The target is Hemophilus-specific protein from Bibersteinia trehalosi, or possibly one domain of it: MMKTTNEEKILYEVVSRDDGYSELECTLDYHITSLRSYISPFERKTGVRLLHERTKTENGKRYTRYLCDTAKIAESVIDYLNRKSAKRGGIAFSPTQKQMILNRYTNA

The starting design is a 66-residue minibinder: QYEISDEVIAALMSMPAFRRFFKEFPKSDEWRRARREGSLKPALLVALEAFLEAEGEAAEAEEEQQ

Predicted starting complex, target first:
């Protein structure tokens, strides 16, 4: 299988999860502790700005969670990932999956 | 409820930044409490959370200077 990049894996999770994606989850899922080192370059090169939340765990620790706070931002991330996947002959999100994600924002 | 796997533990122990952090963290009251209250894996999750907090605070401080 053609390999997805760490950037792609991270952005996939950020846009797919209702609550966004945290550094803790990324470390547990992908063994990557420096999530910001993938997020920051993405934001700079594309101009897409994710919401960066410092959240507190039940243990009182604060860590960063990244999320798409608008449908426009989510669509930008989805389209980016689909463009990257298309270079390998694939698709990251089907049209149905994309619409399901964007629908999360229509009740605001 | 998060669980830390053997694979994650091995990855963390191979990371220079985590190794530097974990040279001092076992001396902390936080680690001692976690080890009294639980087994090794839950305690290592506490250590991971503390490590990520420290890394995030350092990154924020660096950004504010720029």
């Amino acid at each position: 299988m053609m390999k997805t990049t760490n950037e792609e894996k991270i952005l996939y999770e950020v846009v797919s999860r209702d609550d966004g994606y945290s550094e803790l989850e990324c470390t547990l899922d992908y063994h990557i502790t420096s999530l910001r080192s993938y997020i920051s370059p993405f934001e700079r090169k594309t101009g897409v700005r994710l919401l960066h939340e410092r959240t507190k765990t039940e243990n009182g620790k604060r860590y960063t969670r990244y999320l798409c706070d608008t449908a426009k931002i989510a669509e930008s991330v989805i389209d980016y990932l689909n463009r990257k996947s298309a270079k390998r002959g694939g698709i990251a999100f089907s049209p149905t999956q994309k619409q399901m994600i964007l629908n999360r924002y229509t009740n605001a | 409820q998060y669980e830390i796997s053997d694979e994650v533990i091995a990855a963390l122990m191979s990371m220079p930044a985590f190794r530097r952090f974990f040279k001092e963290f076992p001396k902390s009251d936080e680690w001692r409490r976690a080890r009294r209250e639980g087994s090794l894996k839950p305690a290592l999750l506490v250590a991971l959370e503390a490590f990520l907090e420290a890394e995030g605070e350092a990154a924020e401080a660096e950004e504010e200077q720029q």

The target's site has two parts. Helix and loop residues Leu24, Thr27, Leu28, His31 and Thr33 offer a largely uncharged surface, bordered by Glu23 and Glu25. Arg36 and the strand residues Arg54, Lys61 and Arg62 supply positive charge. The binder meets the first part with its N-terminal region, including helix 1, and lays helix 4 across both. Nothing here has been measured: all structures and outcomes are computed predictions.

The first mutant carries Val8Thr, Ser14Lys and Gly56Glu. In helix 1, Val8 rests against target Leu28 and His31, and Ser14 has no lasting contact; in helix 4, Gly56 grazes target Arg54. Together, the edits are expected to strengthen the complex greatly. Thr8 keeps both neighbours and adds a hydrogen bond to His31, while Lys14 stays out of contact. Glu56 forms a salt bridge to target Arg36 and a hydrogen bond to target Thr64. These bonds probably outweigh its closeness to the target's like-charged Glu23, though no edit can be credited alone. This mutant becomes the reference, the best design so far, on which new edits are made and judged.

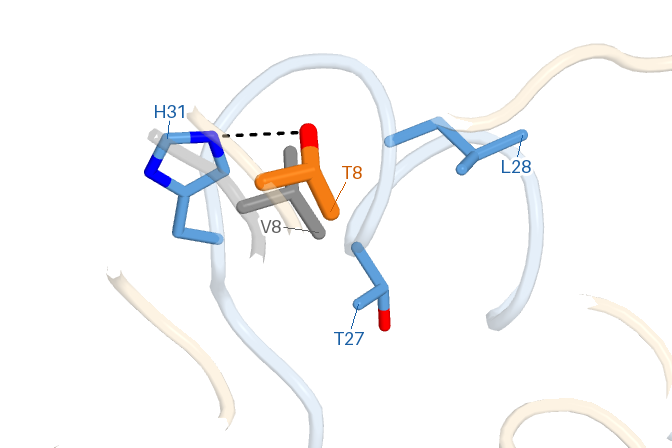
Val8Thr beside target Thr27, Leu28 and His31, with the old side chain gray, the new one orange and target residues blue. Dashes in these pictures mark polar contacts in a single prediction; the discussion ignores those that don't recur across predictions.

Leu44Met and Glu60Leu both fall in helix 4. Leu44 has no regular partner, whereas Glu60 pairs with target Arg36 and Arg54. Of the two designs, the better predicted binder is the mutant. Met44 also stays off the target, and Leu60 only brushes the arginines, so the contacts do not explain the gain. Both edits join the reference.

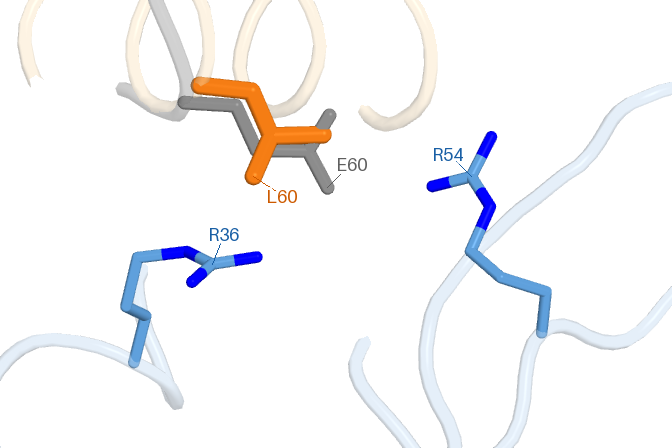
Glu60Leu with target Arg36 and Arg54.

Next come Glu7Ala, Leu52Met and Glu56Lys. Glu7 skims target His31, Leu52 sits against target Glu23, Leu24 and Thr33, and Glu56 now bonds to target Arg36, Arg54 and Thr64. For binding, the combination is predicted to be very harmful. The binder can no longer be placed reliably, so there are no new contacts to read. A lysine facing two arginines is the likeliest cause, and the reference stands.

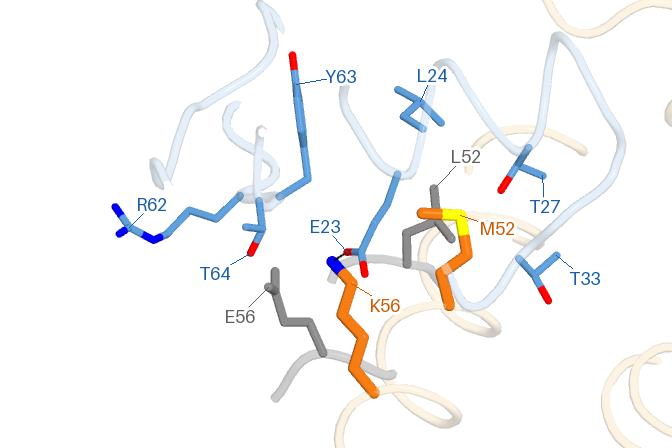
Glu56Lys and Leu52Met among target residues including Glu23, Leu24, Thr33 and Thr64.

Thr8Val and Leu60Glu restore two starting residues, alongside Glu49Met in helix 4. Thr8 bonds to target His31, Leu60 brushes target Arg36 and Arg54, and Glu49 hydrogen-bonds to target Thr57 and Asn59. For this mutant, predicted affinity declines sharply. Val8 touches target Leu28 instead, Met49 lies on target Leu24 and Thr57, and Glu60 pairs with Arg54. The regained salt bridge apparently cannot make up for the lost hydrogen bonds, and the edits are dropped.

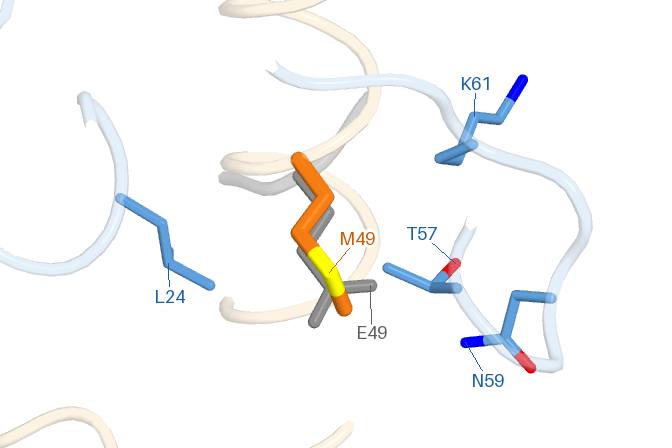
Glu49Met with target Leu24, Thr57, Asn59 and Lys61.

Glu3Ser, Glu7Met and Leu12Gln alter the opening loop and helix 1. The old residues touch the target only lightly: Glu3 at Leu28, Glu7 at His31, and Leu12 at Thr27 and Thr33. This set is expected to weaken the complex greatly and is not kept. No trustworthy bound arrangement emerges. Such faint contacts explain little, although Leu12 may support the binder's core in a way polar glutamine cannot.

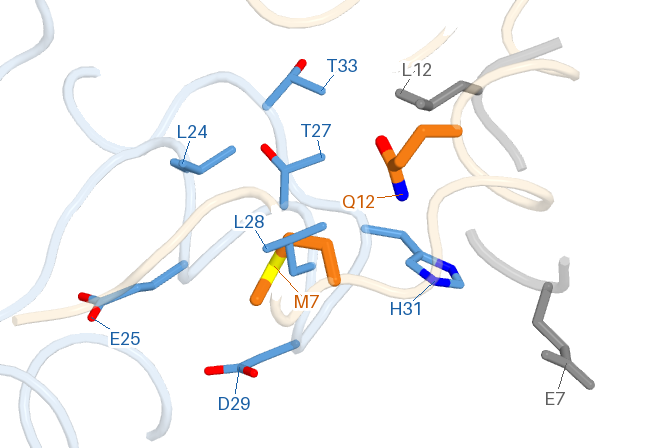
Glu7Met and Leu12Gln laid onto the reference pose, near target Thr27, Leu28, His31 and Thr33.

Another mutant combines Ala11His, Met15Gln and Glu53Asp. Ala11 meets target His31, and Met15, just past helix 1, meets His31 and Thr33. In helix 4, Glu53 lies along target Lys61 and bonds to the backbone of Arg62. Between reference and mutant, the prediction favors the reference. His11 and Gln15 gain hydrogen bonds to their neighbours, and Asp53 gains a salt bridge to Arg62. However, binder Glu49, Leu52 and Glu56 each lose an interaction, suggesting that the local gains cost helix 4 its fit.

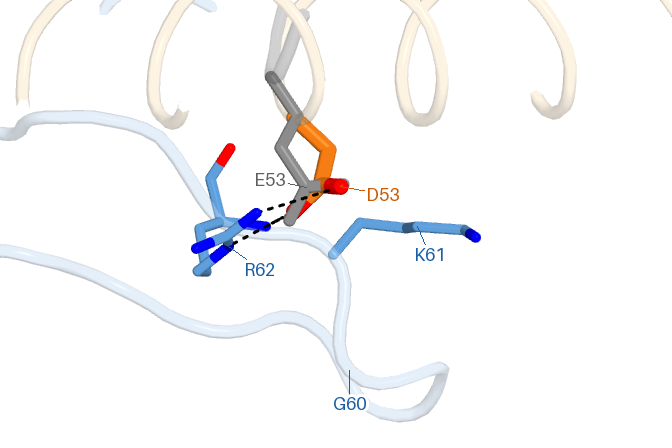
Glu53Asp with target Gly60, Lys61 and Arg62.

Now consider Glu3Tyr, Ala11Val and Ser39Gly. Glu3 grazes target Leu28, Ala11 rests on target His31, and Ser39 sits in a loop without a stable partner. For binding, the edits are predicted to be beneficial. Tyr3 still only grazes Leu28, Gly39 stays clear, and Val11 remains on His31. Elsewhere, binder Leu60 settles against target Arg36 and Met15 leaves His31. Valine may cover the histidine ring better than alanine, but its share cannot be separated. All three edits enter the reference.

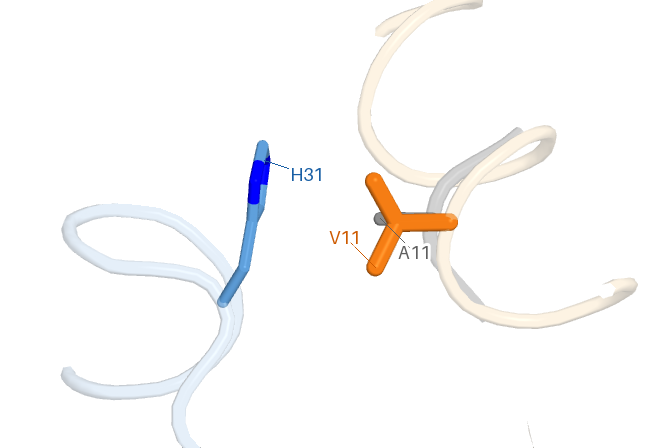
Ala11Val beside target His31.

Leu40Ala and Val46Glu lie early in helix 4, where Leu40 has no persistent contact and Val46 just reaches target Asn59. The mutant's computed affinity falls steeply, so it is discarded. Ala40 stays off the target and Glu46 presses against Asn59, but binder Glu30 loses its salt bridge to target Lys61, and Phe51 and Leu60 lose their packing. Removing two hydrophobic side chains may disturb the fold that positions these residues.

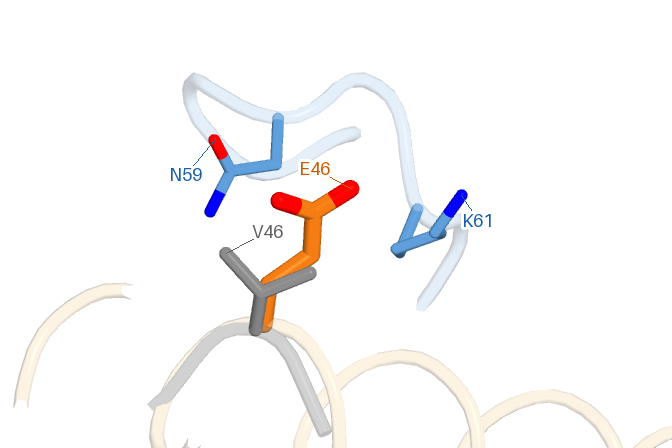
Val46Glu with target Asn59 and Lys61.

Glu7Met, Glu53Arg and Glu57Leu replace three glutamates. In the current reference, Glu7 leans on target His31, while Glu53 and Glu57 of helix 4 both form salt bridges to target Arg62. The complex is expected to be much weaker, and the reference stays. No reliable placement is found. Arg62 would lose both partners and face another arginine, which plausibly accounts for the result.

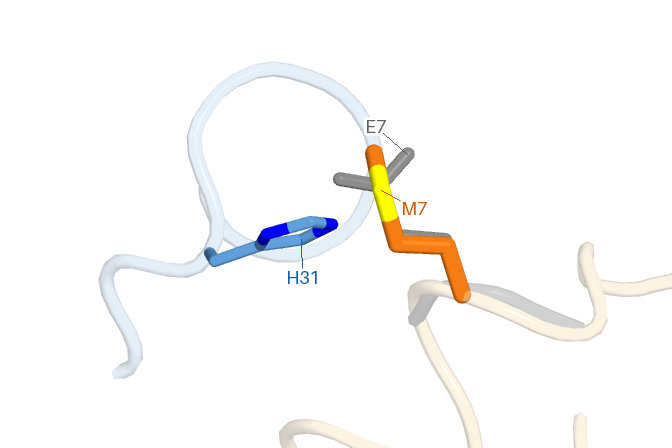
Glu7Met laid onto the reference pose, beside target His31.

Glu56Asp, Leu60Met and Glu63Asp change the far end of helix 4. All three old residues contact target Arg36, and Glu56 also bonds to target Arg54 and Thr64. Of the two designs, the reference is modelled as the better binder. Asp63 keeps its salt bridge and Met60 shifts to Arg54, but Asp56 loses Arg36 and the backbone of Thr64. Aspartate is one carbon shorter than glutamate, so reach may matter here as well as charge.

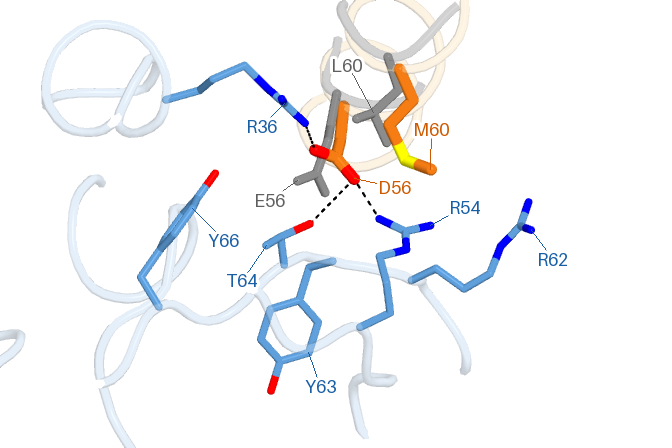
Glu56Asp and Leu60Met among target residues including Arg36, Arg54 and Thr64.

Leu48Glu, Glu49Met and Ala59Asp also fall in helix 4. Leu48 covers target Leu24 and Thr27, Glu49 bonds to target Thr57 and Asn59, and Ala59 skims target Arg36. The predicted effect on binding is severely harmful, and the edits are left behind. The bound position becomes uncertain. Probably a charge is poorly tolerated against hydrophobic Leu24, and methionine cannot replace the hydrogen bonds of Glu49.

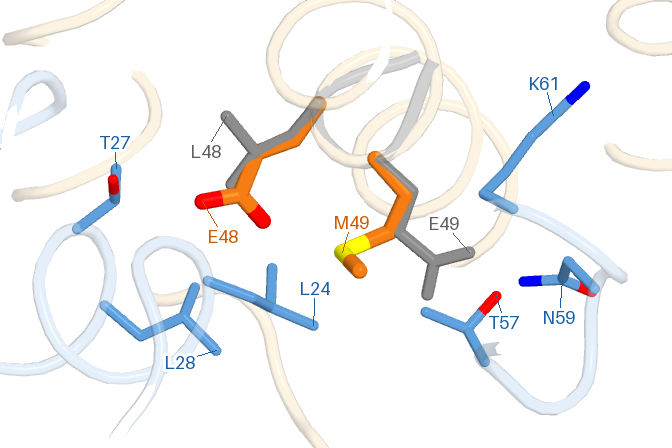
Glu49Met and Leu48Glu laid onto the reference pose, near target Leu24, Thr27, Thr57 and Asn59.

Glu56Asp returns, paired with Phe51Leu in the same helix. Phe51 lies on target Thr33, and Glu56 holds target Arg36, Arg54 and Thr64. For this mutant, modelled affinity drops far below that of the reference. Leu51 makes no lasting contact, and binder Leu52 also leaves Thr33. Asp56 keeps both salt bridges this time but again misses the Thr64 backbone, while binder Glu53 loses its salt bridge. The two smaller side chains likely loosen the helix's fit.

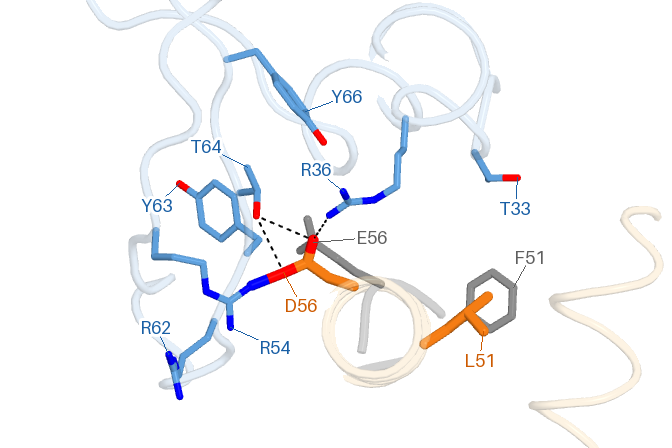
Glu56Asp and Phe51Leu among target residues including Thr33, Arg36, Arg54 and Thr64.

Leu45Glu comes with Glu53Asp. Leu45, in helix 4, lightly touches target Leu24, and Glu53 engages target Lys61 and Arg62. The pair is expected to weaken the complex substantially and is not retained. Asp53 preserves the same kinds of contact, but Glu45 loses touch with the target, binder Tyr2 lets go of target Glu25, and Ile4 leaves target Leu28. Leu45 may help hold the binder's N-terminal loop in place, though the shorter Asp53 could contribute too.

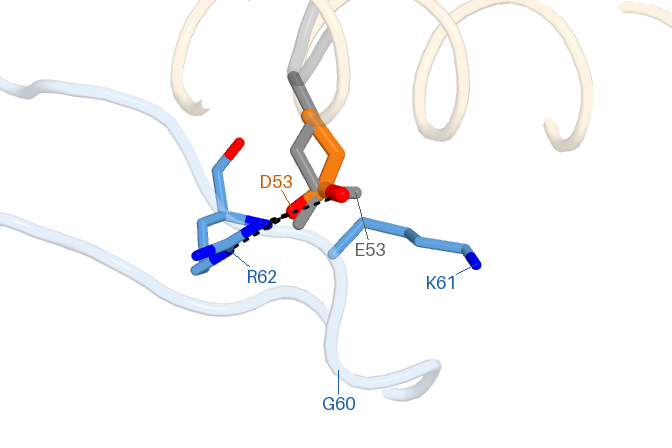
Glu53Asp beside target Gly60, Lys61 and Arg62.

Tyr3Arg and Thr8Leu replace a loop residue that grazes target Leu28 and the threonine that bonds to target His31. Of mutant and reference, the better predicted binder is the reference. Arg3 remains peripheral. Leu8 spreads over target Thr27, Leu28 and His31 but cannot make the hydrogen bond, and binder Val11 and Phe51 lose their contacts. A small polar side chain seems to suit this spot better than added bulk.

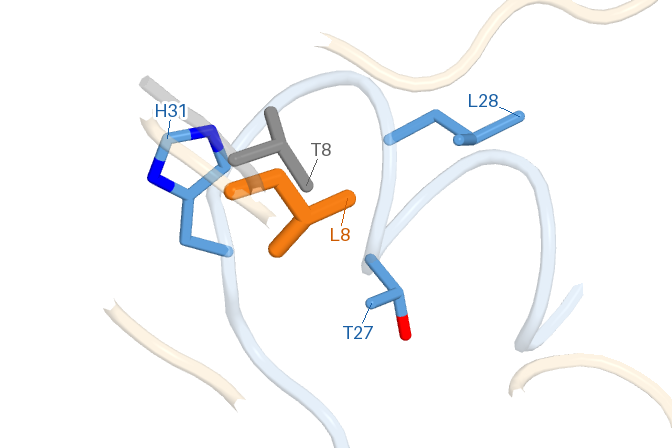
Thr8Leu with target Thr27, Leu28 and His31.

Tyr3Gln, Glu7Tyr and Val11Lys affect the same region, where Tyr3 brushes target Leu28, and Glu7 and Val11 sit against target His31. For binding, the set is computed to be harmful, so the reference is unchanged. Each new residue touches what its predecessor did, and the contacts leave the loss unexplained.

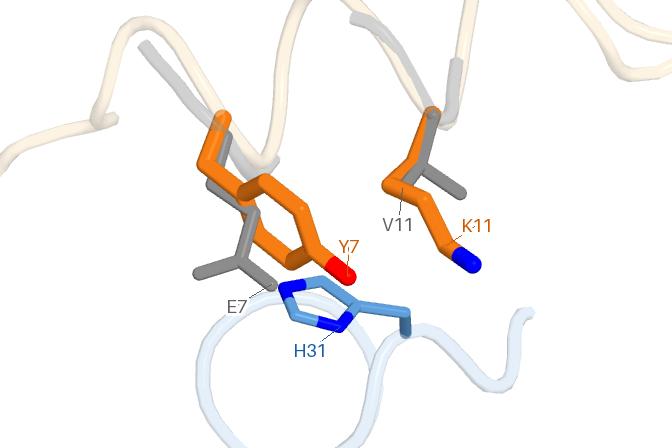
Glu7Tyr and Val11Lys beside target His31.

Thr8Val and Leu60Glu now appear with Glu49 left intact. Thr8 bonds to target His31, and Leu60 rests on target Arg36. Predicted affinity declines sharply, and neither edit is kept. As before, Val8 trades His31 for target Leu28 and Glu60 pairs with target Arg54; binder Phe51 also leaves target Thr33. Valine is about the size of threonine but lacks its hydroxyl, which points to the lost hydrogen bond, although the edit at 60 may share the blame.

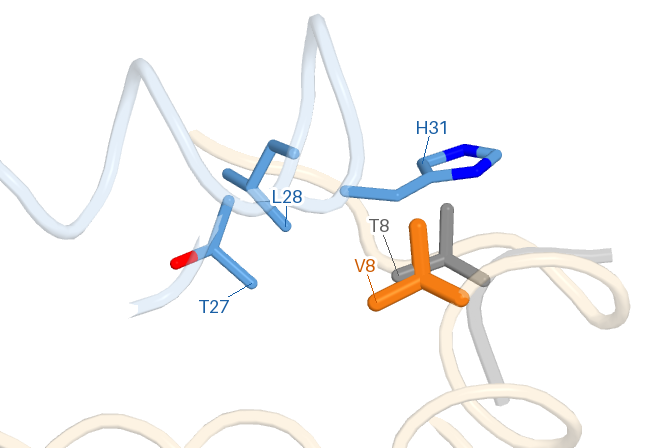
Thr8Val with target Thr27, Leu28 and His31.

Gln1Lys and Pro42Glu change the N-terminus, which just reaches target Glu58, and an early helix 4 residue with no regular contact. The edits are expected to leave the strength of the complex about unchanged. Lys1 has no stable partner, Glu42 only skims target Asn59, and binder Phe51 slips off target Thr33. Both edited positions are probably too peripheral to matter much, and the reference is retained.

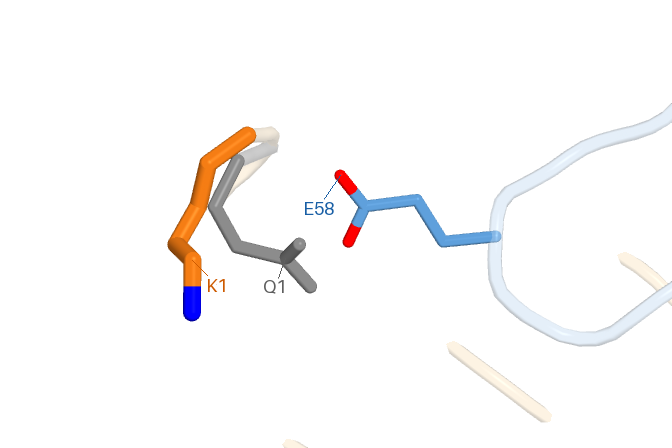
Gln1Lys beside target Glu58.

Ile4Val accompanies Glu53Lys. Ile4, in the opening loop, lies against target Leu28, while Glu53 bonds to both the backbone and side chain of target Arg62. Of the two designs, the reference is by far the better predicted binder. The mutant cannot be positioned with confidence. As with Glu53Arg, positive charge next to target Lys61 and Arg62 is the likely problem, though neither edit is tested alone.

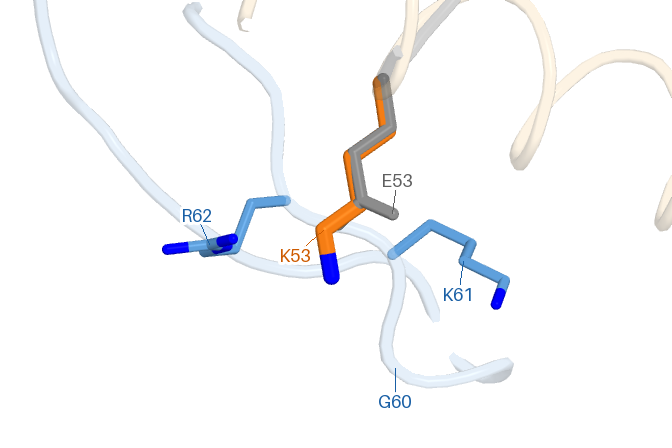
Glu53Lys laid onto the reference pose, with target Gly60, Lys61 and Arg62.

Met15Phe, Ala50Glu and Glu57Lys span a loop and helix 4. Met15 contacts target Thr33, Ala50 grazes target Lys61, and Glu57 pairs with target Arg62. For binding, these edits are predicted to be very harmful, and they are dropped. Phe15 stays on Thr33 and Glu50 gains a salt bridge to Lys61, but Lys57 has no steady partner and binder Glu53 loses its salt bridge too. Leaving Arg62 unpaired seems to cost more than pairing Lys61 returns.

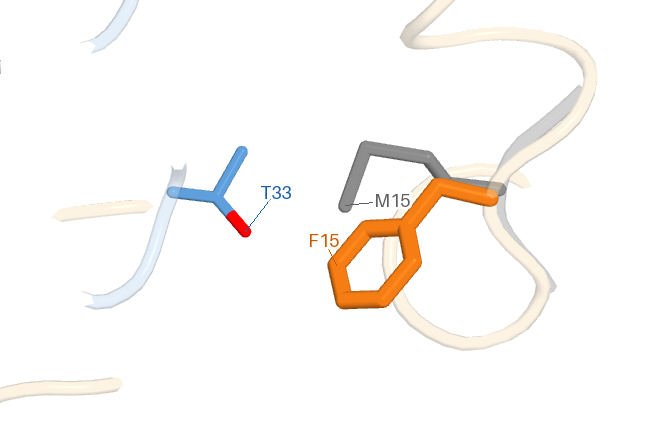
Met15Phe beside target Thr33.

The best design overall is the seventh mutant, which carries Glu3Tyr, Val8Thr, Ala11Val, Ser14Lys, Ser39Gly, Leu44Met, Gly56Glu and Glu60Leu. Its interface is modelled with confidence, and it is predicted to bind far better than the start.

Its sequence is: QYYISDETIAVLMKMPAFRRFFKEFPKSDEWRRARREGGLKPAMLVALEAFLEAEEEAALAEEEQQ

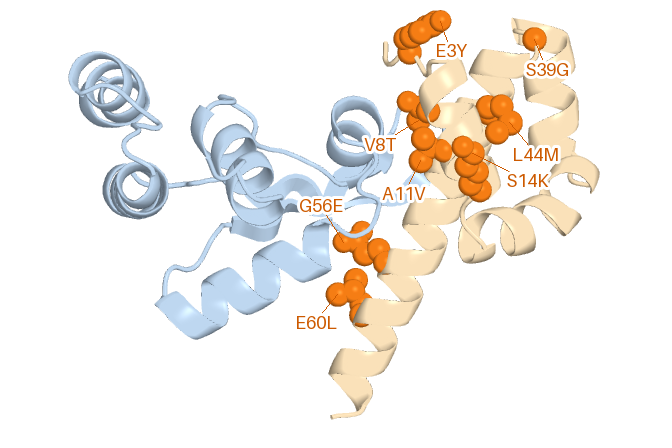
The final complex, with the target pale blue, the binder pale orange and side chains that differ from the start as orange spheres.

Because every mutant combines edits, the preferences at single positions are inferences. Above all, the predictions favor a helix that presents glutamates to the target's basic and polar surface. Binder Glu53 and Glu57 pair with target Arg62, Glu56 reaches target Arg36, Arg54 and Thr64, and Glu49 bonds to target Thr57 and Asn59. Binder Glu30 and Glu63 add further salt bridges. Position 60 is an exception, where designs with leucine fare better than those with glutamate.

On the less charged surface, the predictions favor a small hydrogen-bonding residue, binder Thr8, at target His31, with compact Val11 beside it. Hydrophobic or aromatic side chains at binder positions 2, 4, 15, 48, 51 and 52 cover target Leu24, Thr27, Leu28 and Thr33. The predictions disfavor positive charge at binder positions 53, 56 and 57, shortening Glu53 or Glu56 to aspartate, and giving up the hydrogen bonds at 8 and 49. They also disfavor polar or much smaller replacements for the hydrophobic residues at 12, 40, 45, 46 and 48, even though most of these hardly meet the target.